Designing a minibinder against a Paenibacillus DNA-binding protein

The target is a sigma factor-like helix-turn-helix DNA-binding protein from Paenibacillus.

Target sequence: MHSAINSAGLTDRQTEAIAWVYGVDLTQERAAAIMGVLRQTVAKLADEAVDKIAAVYQRWDYGEVTCEYSETSQQAA

Starting binder sequence: SEEIRENTLTFRLKWKNKEATVIIRRTKDKITATIEFEGERRIYRFENVSPTEALDIRDYIMRIAREIIRNN

Predicted structure:
Amino acid sequence: MHSAINSAGLTDRQTEAIAWVYGVDLTQERAAAIMGVLRQTVAKLADEAVDKIAAVYQRWDYGEVTCEYSETSQQAA
Amino acid sequence: SEEIRENTLTFRLKWKNKEATVIIRRTKDKITATIEFEGERRIYRFENVSPTEALDIRDYIMRIAREIIRNN
């Protein structure tokens, strides 16, 4: 797999968190259950992961790059 | 009632007094990416996206954003 995530130097836990919530598109709660951690731990790991990913784009000379990850839920009206 | 859930990555790229915003929204097997630059919005839609493809699409969209900010 060739991507910015592979160059980001993520820890195993950071990698697992972002793979569950962004790659597989699970909720943070579901990812936490799989990983055996609290939901807020998944949120922290995901935040750390996207910061490192943004740093890769900055190292690749994309300019000054920042990234924010968020999960939103909307109920049907 | 059913909740509609989105995972969103928002990148901001700043290069020489120019700024672009890339918003990548992921819902299940779909991705909608928007590149906003100088009041212009470019929208890219991808369907049937696997987890692996989601990673590649992010890199692809960011590459387009880089070209836009540098060529304008």

All structures and outcomes here are computed from models of the binding interface, and none has been measured.

1. The first round changes R to H at position 66, in the binder's helix. Computed binding stays about level, and the starting design remains the parent, the best design so far and the one to which new mutations are made. The arginine lies against target Y62 and hydrogen-bonds to the backbone of target D61. Histidine keeps only the contact with Y62, which suggests that the hydrogen bond contributes little.

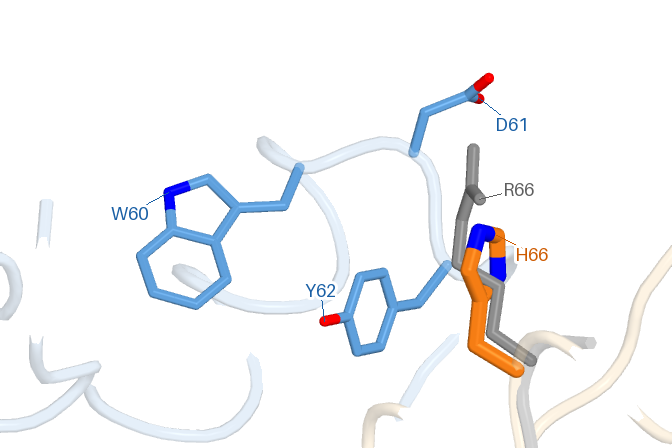
R to H at position 66, with the old side chain in gray, the new one in orange and target W60, D61 and Y62 in blue. These views use one predicted model apiece and draw its polar contacts as dashes; the description keeps to bonds found in a majority of the models.

2. Changing R to L at position 26, in the binder's second strand, sends computed binding far down. The arginine hydrogen-bonds to the backbone of target Y22 and G23 and rests against target Y22 and D25. Leucine retains only the contact with Y22. Its shorter, nonpolar side chain cannot donate hydrogen bonds to backbone carbonyls or complement an acidic neighbour, which probably explains the loss.

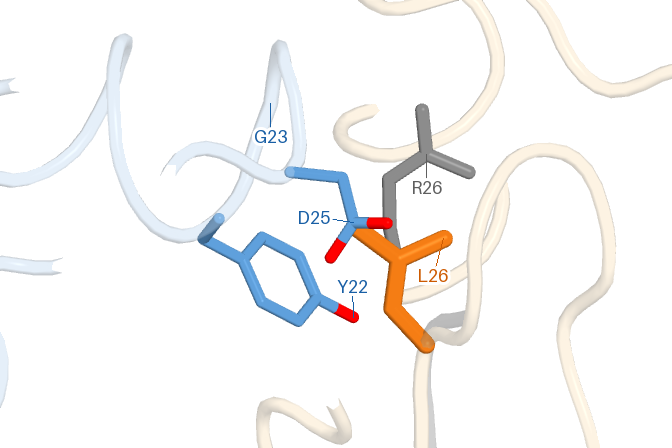
R to L at position 26, beside target Y22, G23 and D25.

3. The mutation is L to V at position 55, in the helix, and computed binding goes down sharply. In the parent, leucine makes hydrophobic contact with target I5 and Y22. The variant cannot be placed reliably on the target, so its contacts are unknown. Valine may be too short to reach this patch, and its branching next to the backbone is also less suited to a helix.

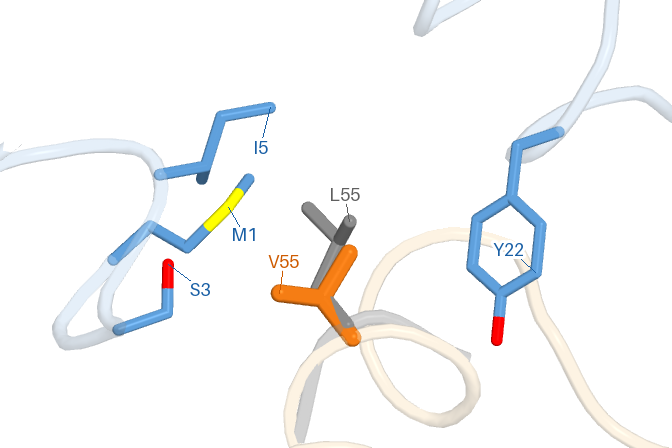
L to V at position 55, overlaid on the parent's pose near target S3, I5 and Y22.

4. This round combines P to A at position 51 with A to W at position 54. Computed binding goes down. The proline touches target G23 and V24, whereas the new alanine reaches only G23. At position 54, tryptophan contacts target Y22 just as alanine does, finding no new partner despite its bulk. Gains elsewhere, including a hydrogen bond from binder D59 to target S3, do not compensate. Either mutation, or both, could be responsible.

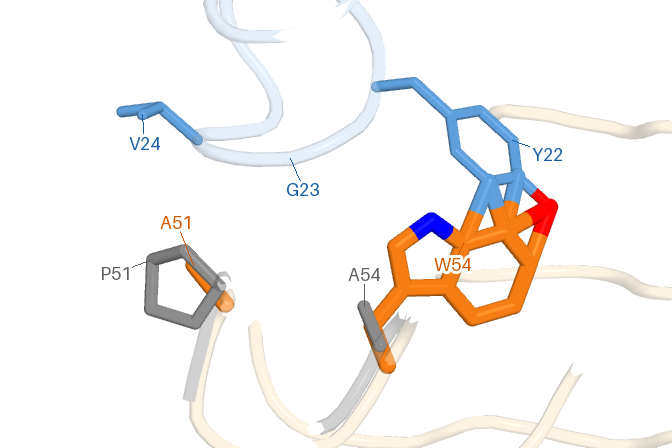
P to A at position 51 and A to W at position 54, with target Y22, G23 and V24.

5. With A to I at position 54 as the only mutation, computed binding goes down. Isoleucine keeps alanine's contact with target Y22 and adds target G23, so lost contacts cannot explain the result. One possibility is that a small side chain lets the binder's helix settle closely against the target. That would also fit the tryptophan variant in round 4.

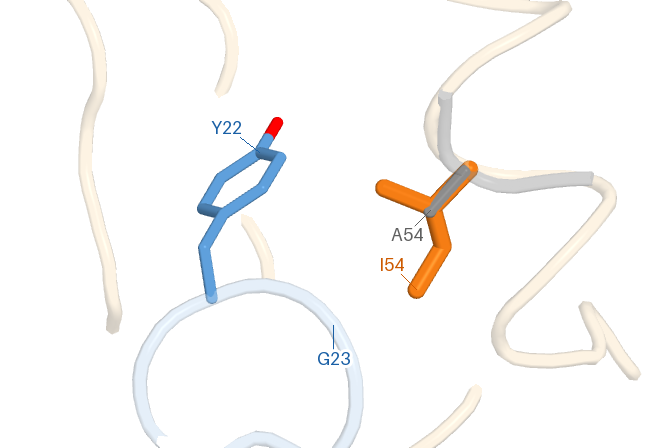
A to I at position 54, next to target Y22 and G23.

6. Three mutations are made in the first strand: E to L at position 3, T to N at position 10 and F to R at position 11. Computed binding drops steeply. In the parent, E3 only grazes the target, T10 pairs through its backbone with target E68, and F11 nestles against target I53, Y57 and C67. The variant yields no trustworthy model of the complex. Putting a charge into that largely hydrophobic site is a plausible cause, but this round cannot separate the three changes.

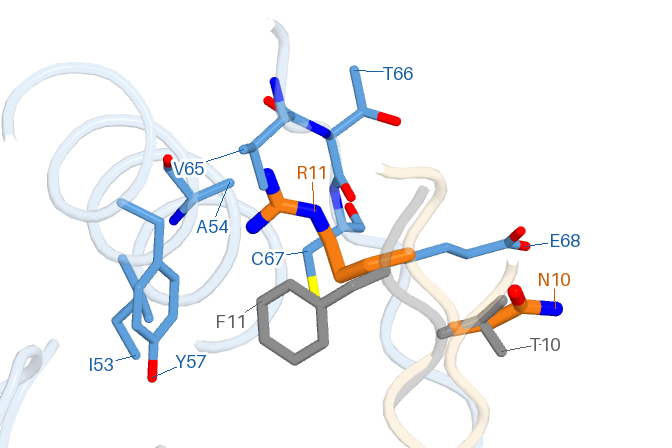
F to R at position 11 and T to N at position 10, overlaid on the parent's pose near target I53, Y57, C67 and E68.

7. Next comes R to N at position 66, which leaves computed binding essentially unchanged. Like histidine, asparagine stays in contact with target Y62 and gives up the hydrogen bond to the backbone of target D61. This position apparently needs neither arginine's length nor its charge. The parent is kept.

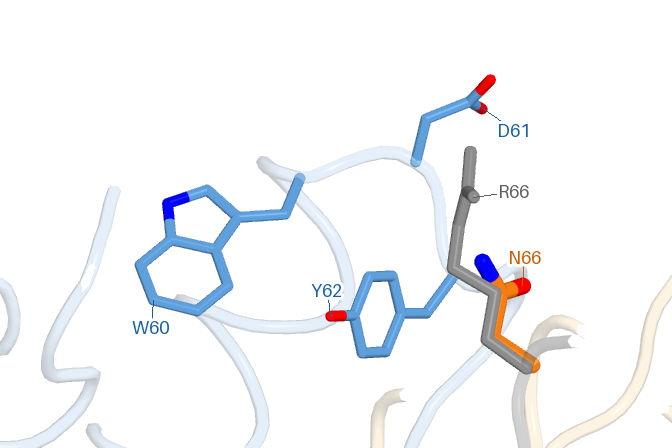
R to N at position 66, beside target W60, D61 and Y62.

8. This round makes I to V at position 4, R to F at position 58 and R to N at position 70. Computed binding holds about steady, and the parent stays. Position 4 keeps its backbone hydrogen bond with target Q74. Position 58 trades a hydrogen bond to target Y57 for packing against target I5 and Y22, while position 70 loses its salt bridge and other contacts with target D61. The changes may each be minor, or a gain may cancel a loss.

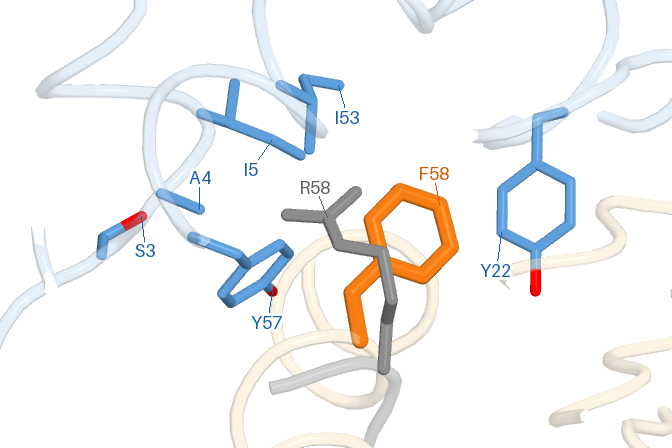
R to F at position 58, among target I5, Y22, I53 and Y57.

9. Mutating P to Y at position 51 takes computed binding far down. The parent's proline sits against target G23 and V24, and the variant has no dependable bound arrangement to compare with it. Proline is compact and often suits the start of a helix. A large aromatic ring may simply not fit where the two proteins approach so closely.

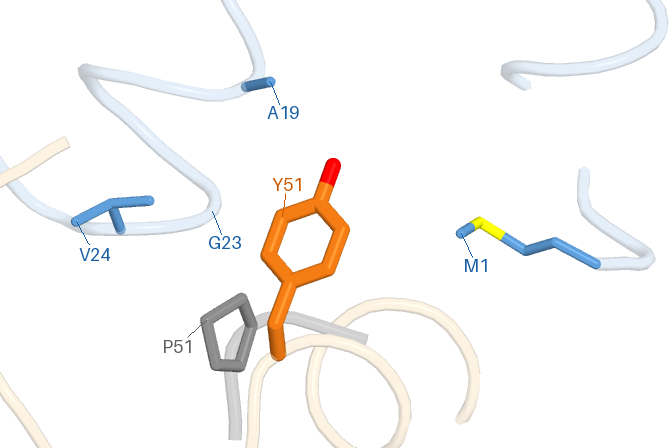
P to Y at position 51, overlaid on the parent's pose near target A19, G23 and V24.

10. The mutations are F to W at position 11 and R to M at position 70, and computed binding goes down. Tryptophan keeps phenylalanine's contacts with target I53, Y57 and C67 and also reaches target A54 and V65. Methionine lets go of target D61, and binder R58 and R66 lose their hydrogen bonds to target Y57 and D61, respectively. The larger ring may disturb its surroundings, although its effect is not isolated. Touching more residues does not guarantee a better fit.

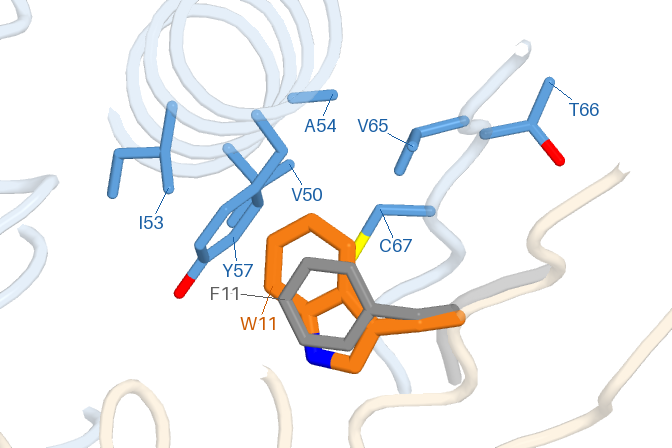
F to W at position 11, with target I53, A54, Y57, V65 and C67.

11. This round brings together E to T at position 6, R to I at position 58 and R to K at position 63. Computed binding goes up, and the variant becomes the parent. Position 6 keeps its backbone pairing with target T72, and position 63 still only brushes target Y62. Position 58 exchanges a hydrogen bond to target Y57 for nonpolar contact with both Y22 and Y57 of the target. Target Y22 also gains a contact with binder I24 and a hydrogen bond from the backbone of binder A54. Closer packing around these tyrosines is a reasonable explanation, though no single mutation can be credited.

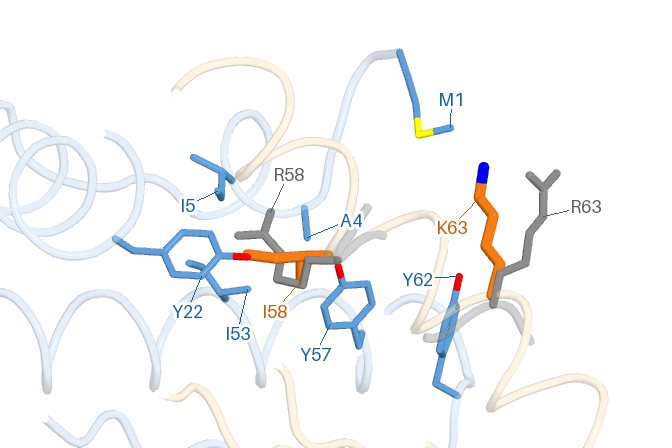
R to I at position 58 and R to K at position 63, with target Y22, Y57 and Y62.

12. When L to F at position 55 is paired with R to H at position 66, computed binding goes up, and both mutations are carried forward. Phenylalanine keeps leucine's contacts with target I5 and Y22 and extends to target I18, A19 and G23. Histidine again holds on to target Y62 while losing the hydrogen bond to target D61. Since that mutation alone is neutral in round 1, albeit on an earlier parent, phenylalanine is the likelier source of the gain. Taken with the valine result, this suggests a hydrophobic patch that rewards fuller coverage.

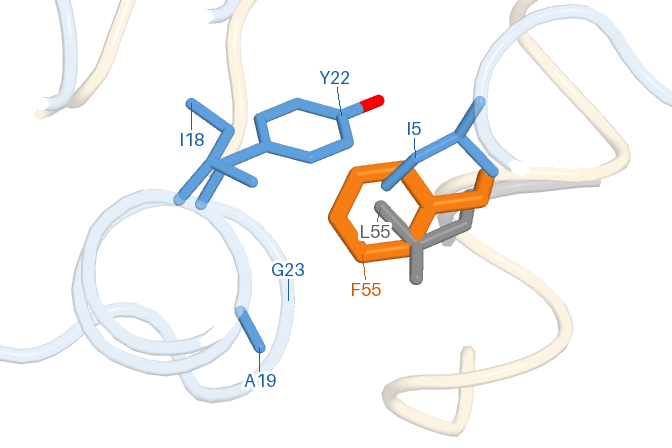
L to F at position 55, among target I5, I18, A19, Y22 and G23.

13. After N to L at position 7, in the first strand, computed binding goes down. Asparagine hydrogen-bonds to target D25, Y69 and the backbone of target V21. Leucine is similar in size and lies against target V21, Y22 and Y69, but its side chain forms no hydrogen bonds. The target's polar groups here seem to need a polar partner.

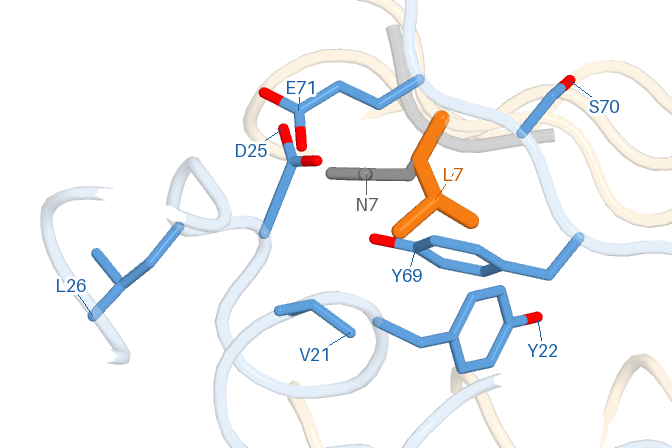
N to L at position 7, near target V21, Y22, D25 and Y69.

14. This round changes R to N at position 12 and D to R at position 59. The result is a fall in computed binding. Position 12 keeps its backbone pairing with target T66. In the helix, D59 touches target S3 and hydrogen-bonds to target Y57 and the backbone of target A4. Arginine bonds instead to the backbone of target H2 and lies along target H2, S3 and W60. Losing the short polar link between target A4 and Y57 may be the cost, though position 12 could contribute.

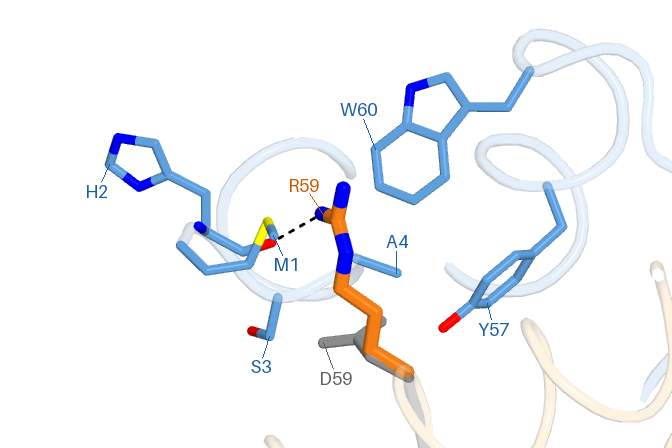
D to R at position 59, with target H2, S3, A4, Y57 and W60.

15. The mutation R to Y at position 70 makes little difference to computed binding and is not kept. The arginine, near the end of the helix, hydrogen-bonds to the backbone of target D61, whereas tyrosine finds no lasting contact with the target. As at position 66, the link to D61 appears dispensable. This also makes tryptophan the stronger suspect in round 10.

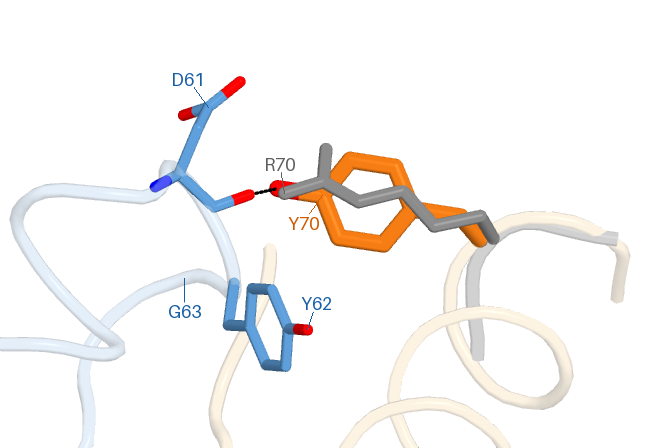
R to Y at position 70, beside target D61, Y62 and G63.

16. With F to Y at position 11, computed binding goes down. The ring still meets target Y57 and C67 but exchanges target I53 for target A54. Elsewhere, binder I58 loses target Y57, and binder I24 and A54 lose the interactions with target Y22 gained in round 11. The added hydroxyl probably shifts the ring in a snug site and loosens nearby packing.

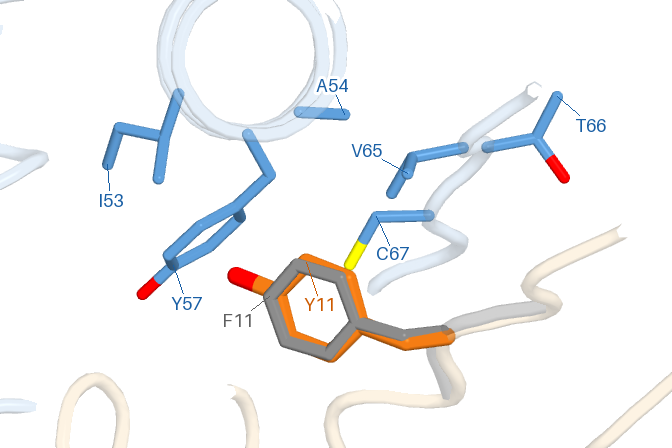
F to Y at position 11, with target I53, A54, Y57 and C67.

17. The mutations are E to L at position 2, R to K at position 26 and K to L at position 63. Computed binding goes down by a wide margin. Position 2 keeps its backbone hydrogen bond with target A76, and position 63 remains at the fringe of target Y62. Lysine at 26 preserves the interactions with target Y22 but loses the hydrogen bond to target G23 and the contact with target D25. Other binder contacts with target Y22 and V24 disappear too. The mutations are not separated, but together with round 2 the result suggests that arginine's broad guanidinium group matters beyond its charge.

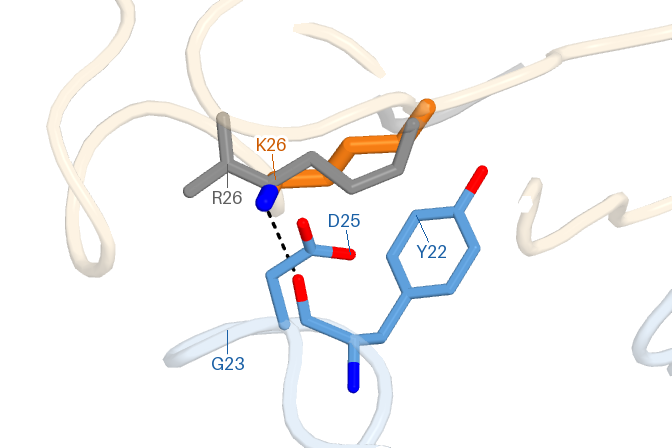
R to K at position 26, beside target Y22, G23 and D25.

18. Changing I to L at position 24, in the second strand, moves computed binding up, and the mutation is kept. Isoleucine rests against target Y22, while leucine only skims it. Binder R5 gains contact with target E71, and binder N7 gains packing against target V21 and a hydrogen bond to the backbone of target L26. Meanwhile, binder L9 loses target C67, and binder A54 loses its hydrogen bond to target Y22. These mixed changes do not clearly explain the improvement.

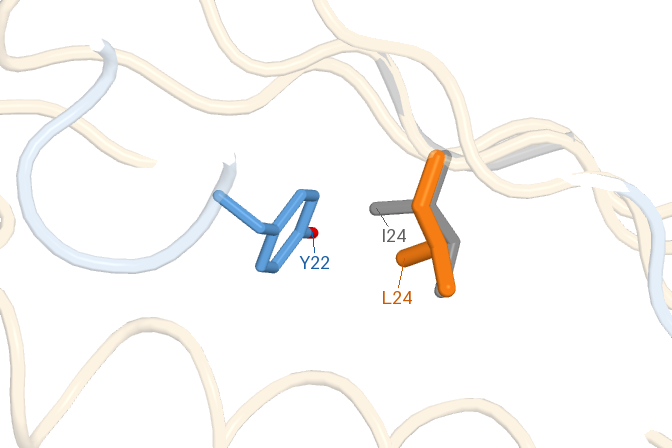
I to L at position 24, next to target Y22.

The design from round 18 is the best overall, with computed binding far above that of the start. It carries E to T at position 6, I to L at position 24, L to F at position 55, R to I at position 58, R to K at position 63 and R to H at position 66.

Final binder sequence: SEEIRTNTLTFRLKWKNKEATVILRRTKDKITATIEFEGERRIYRFENVSPTEAFDIIDYIMKIAHEIIRNN

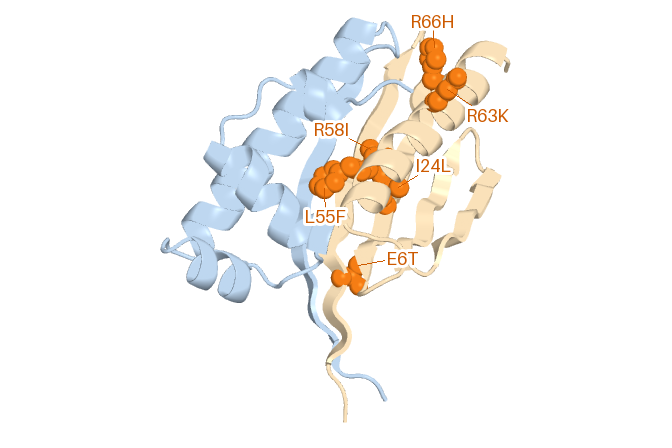
The whole final complex, with the target in pale blue, the binder in pale orange and the side chains that differ from the start as orange spheres.

The predictions favor a binder whose first strand pairs with the target strand running from E64 to Q74, through backbone hydrogen bonds at binder positions 4, 6, 8, 10, 12 and 14. Beside this pairing, they favor hydrophobic side chains matched in size to their sites. These are phenylalanine at 11 against target I53, Y57 and C67, phenylalanine at 55 across target I5, I18, A19 and Y22, and probably isoleucine at 58 against target Y22 and Y57. Positions 51 and 54 do best with the compact proline and alanine.

The favored polar anchors are asparagine at 7 and arginine at 26, which hydrogen-bond to the target's V21 to L26 segment, and, less certainly, aspartate at 59, which links target A4 and Y57. Binder positions 66 and 70 tolerate change. The predictions argue against shrinking position 55, adding bulk at 51 or 54, placing a larger or more polar residue at 11, and trading the anchors' hydrogen bonds for nonpolar contact.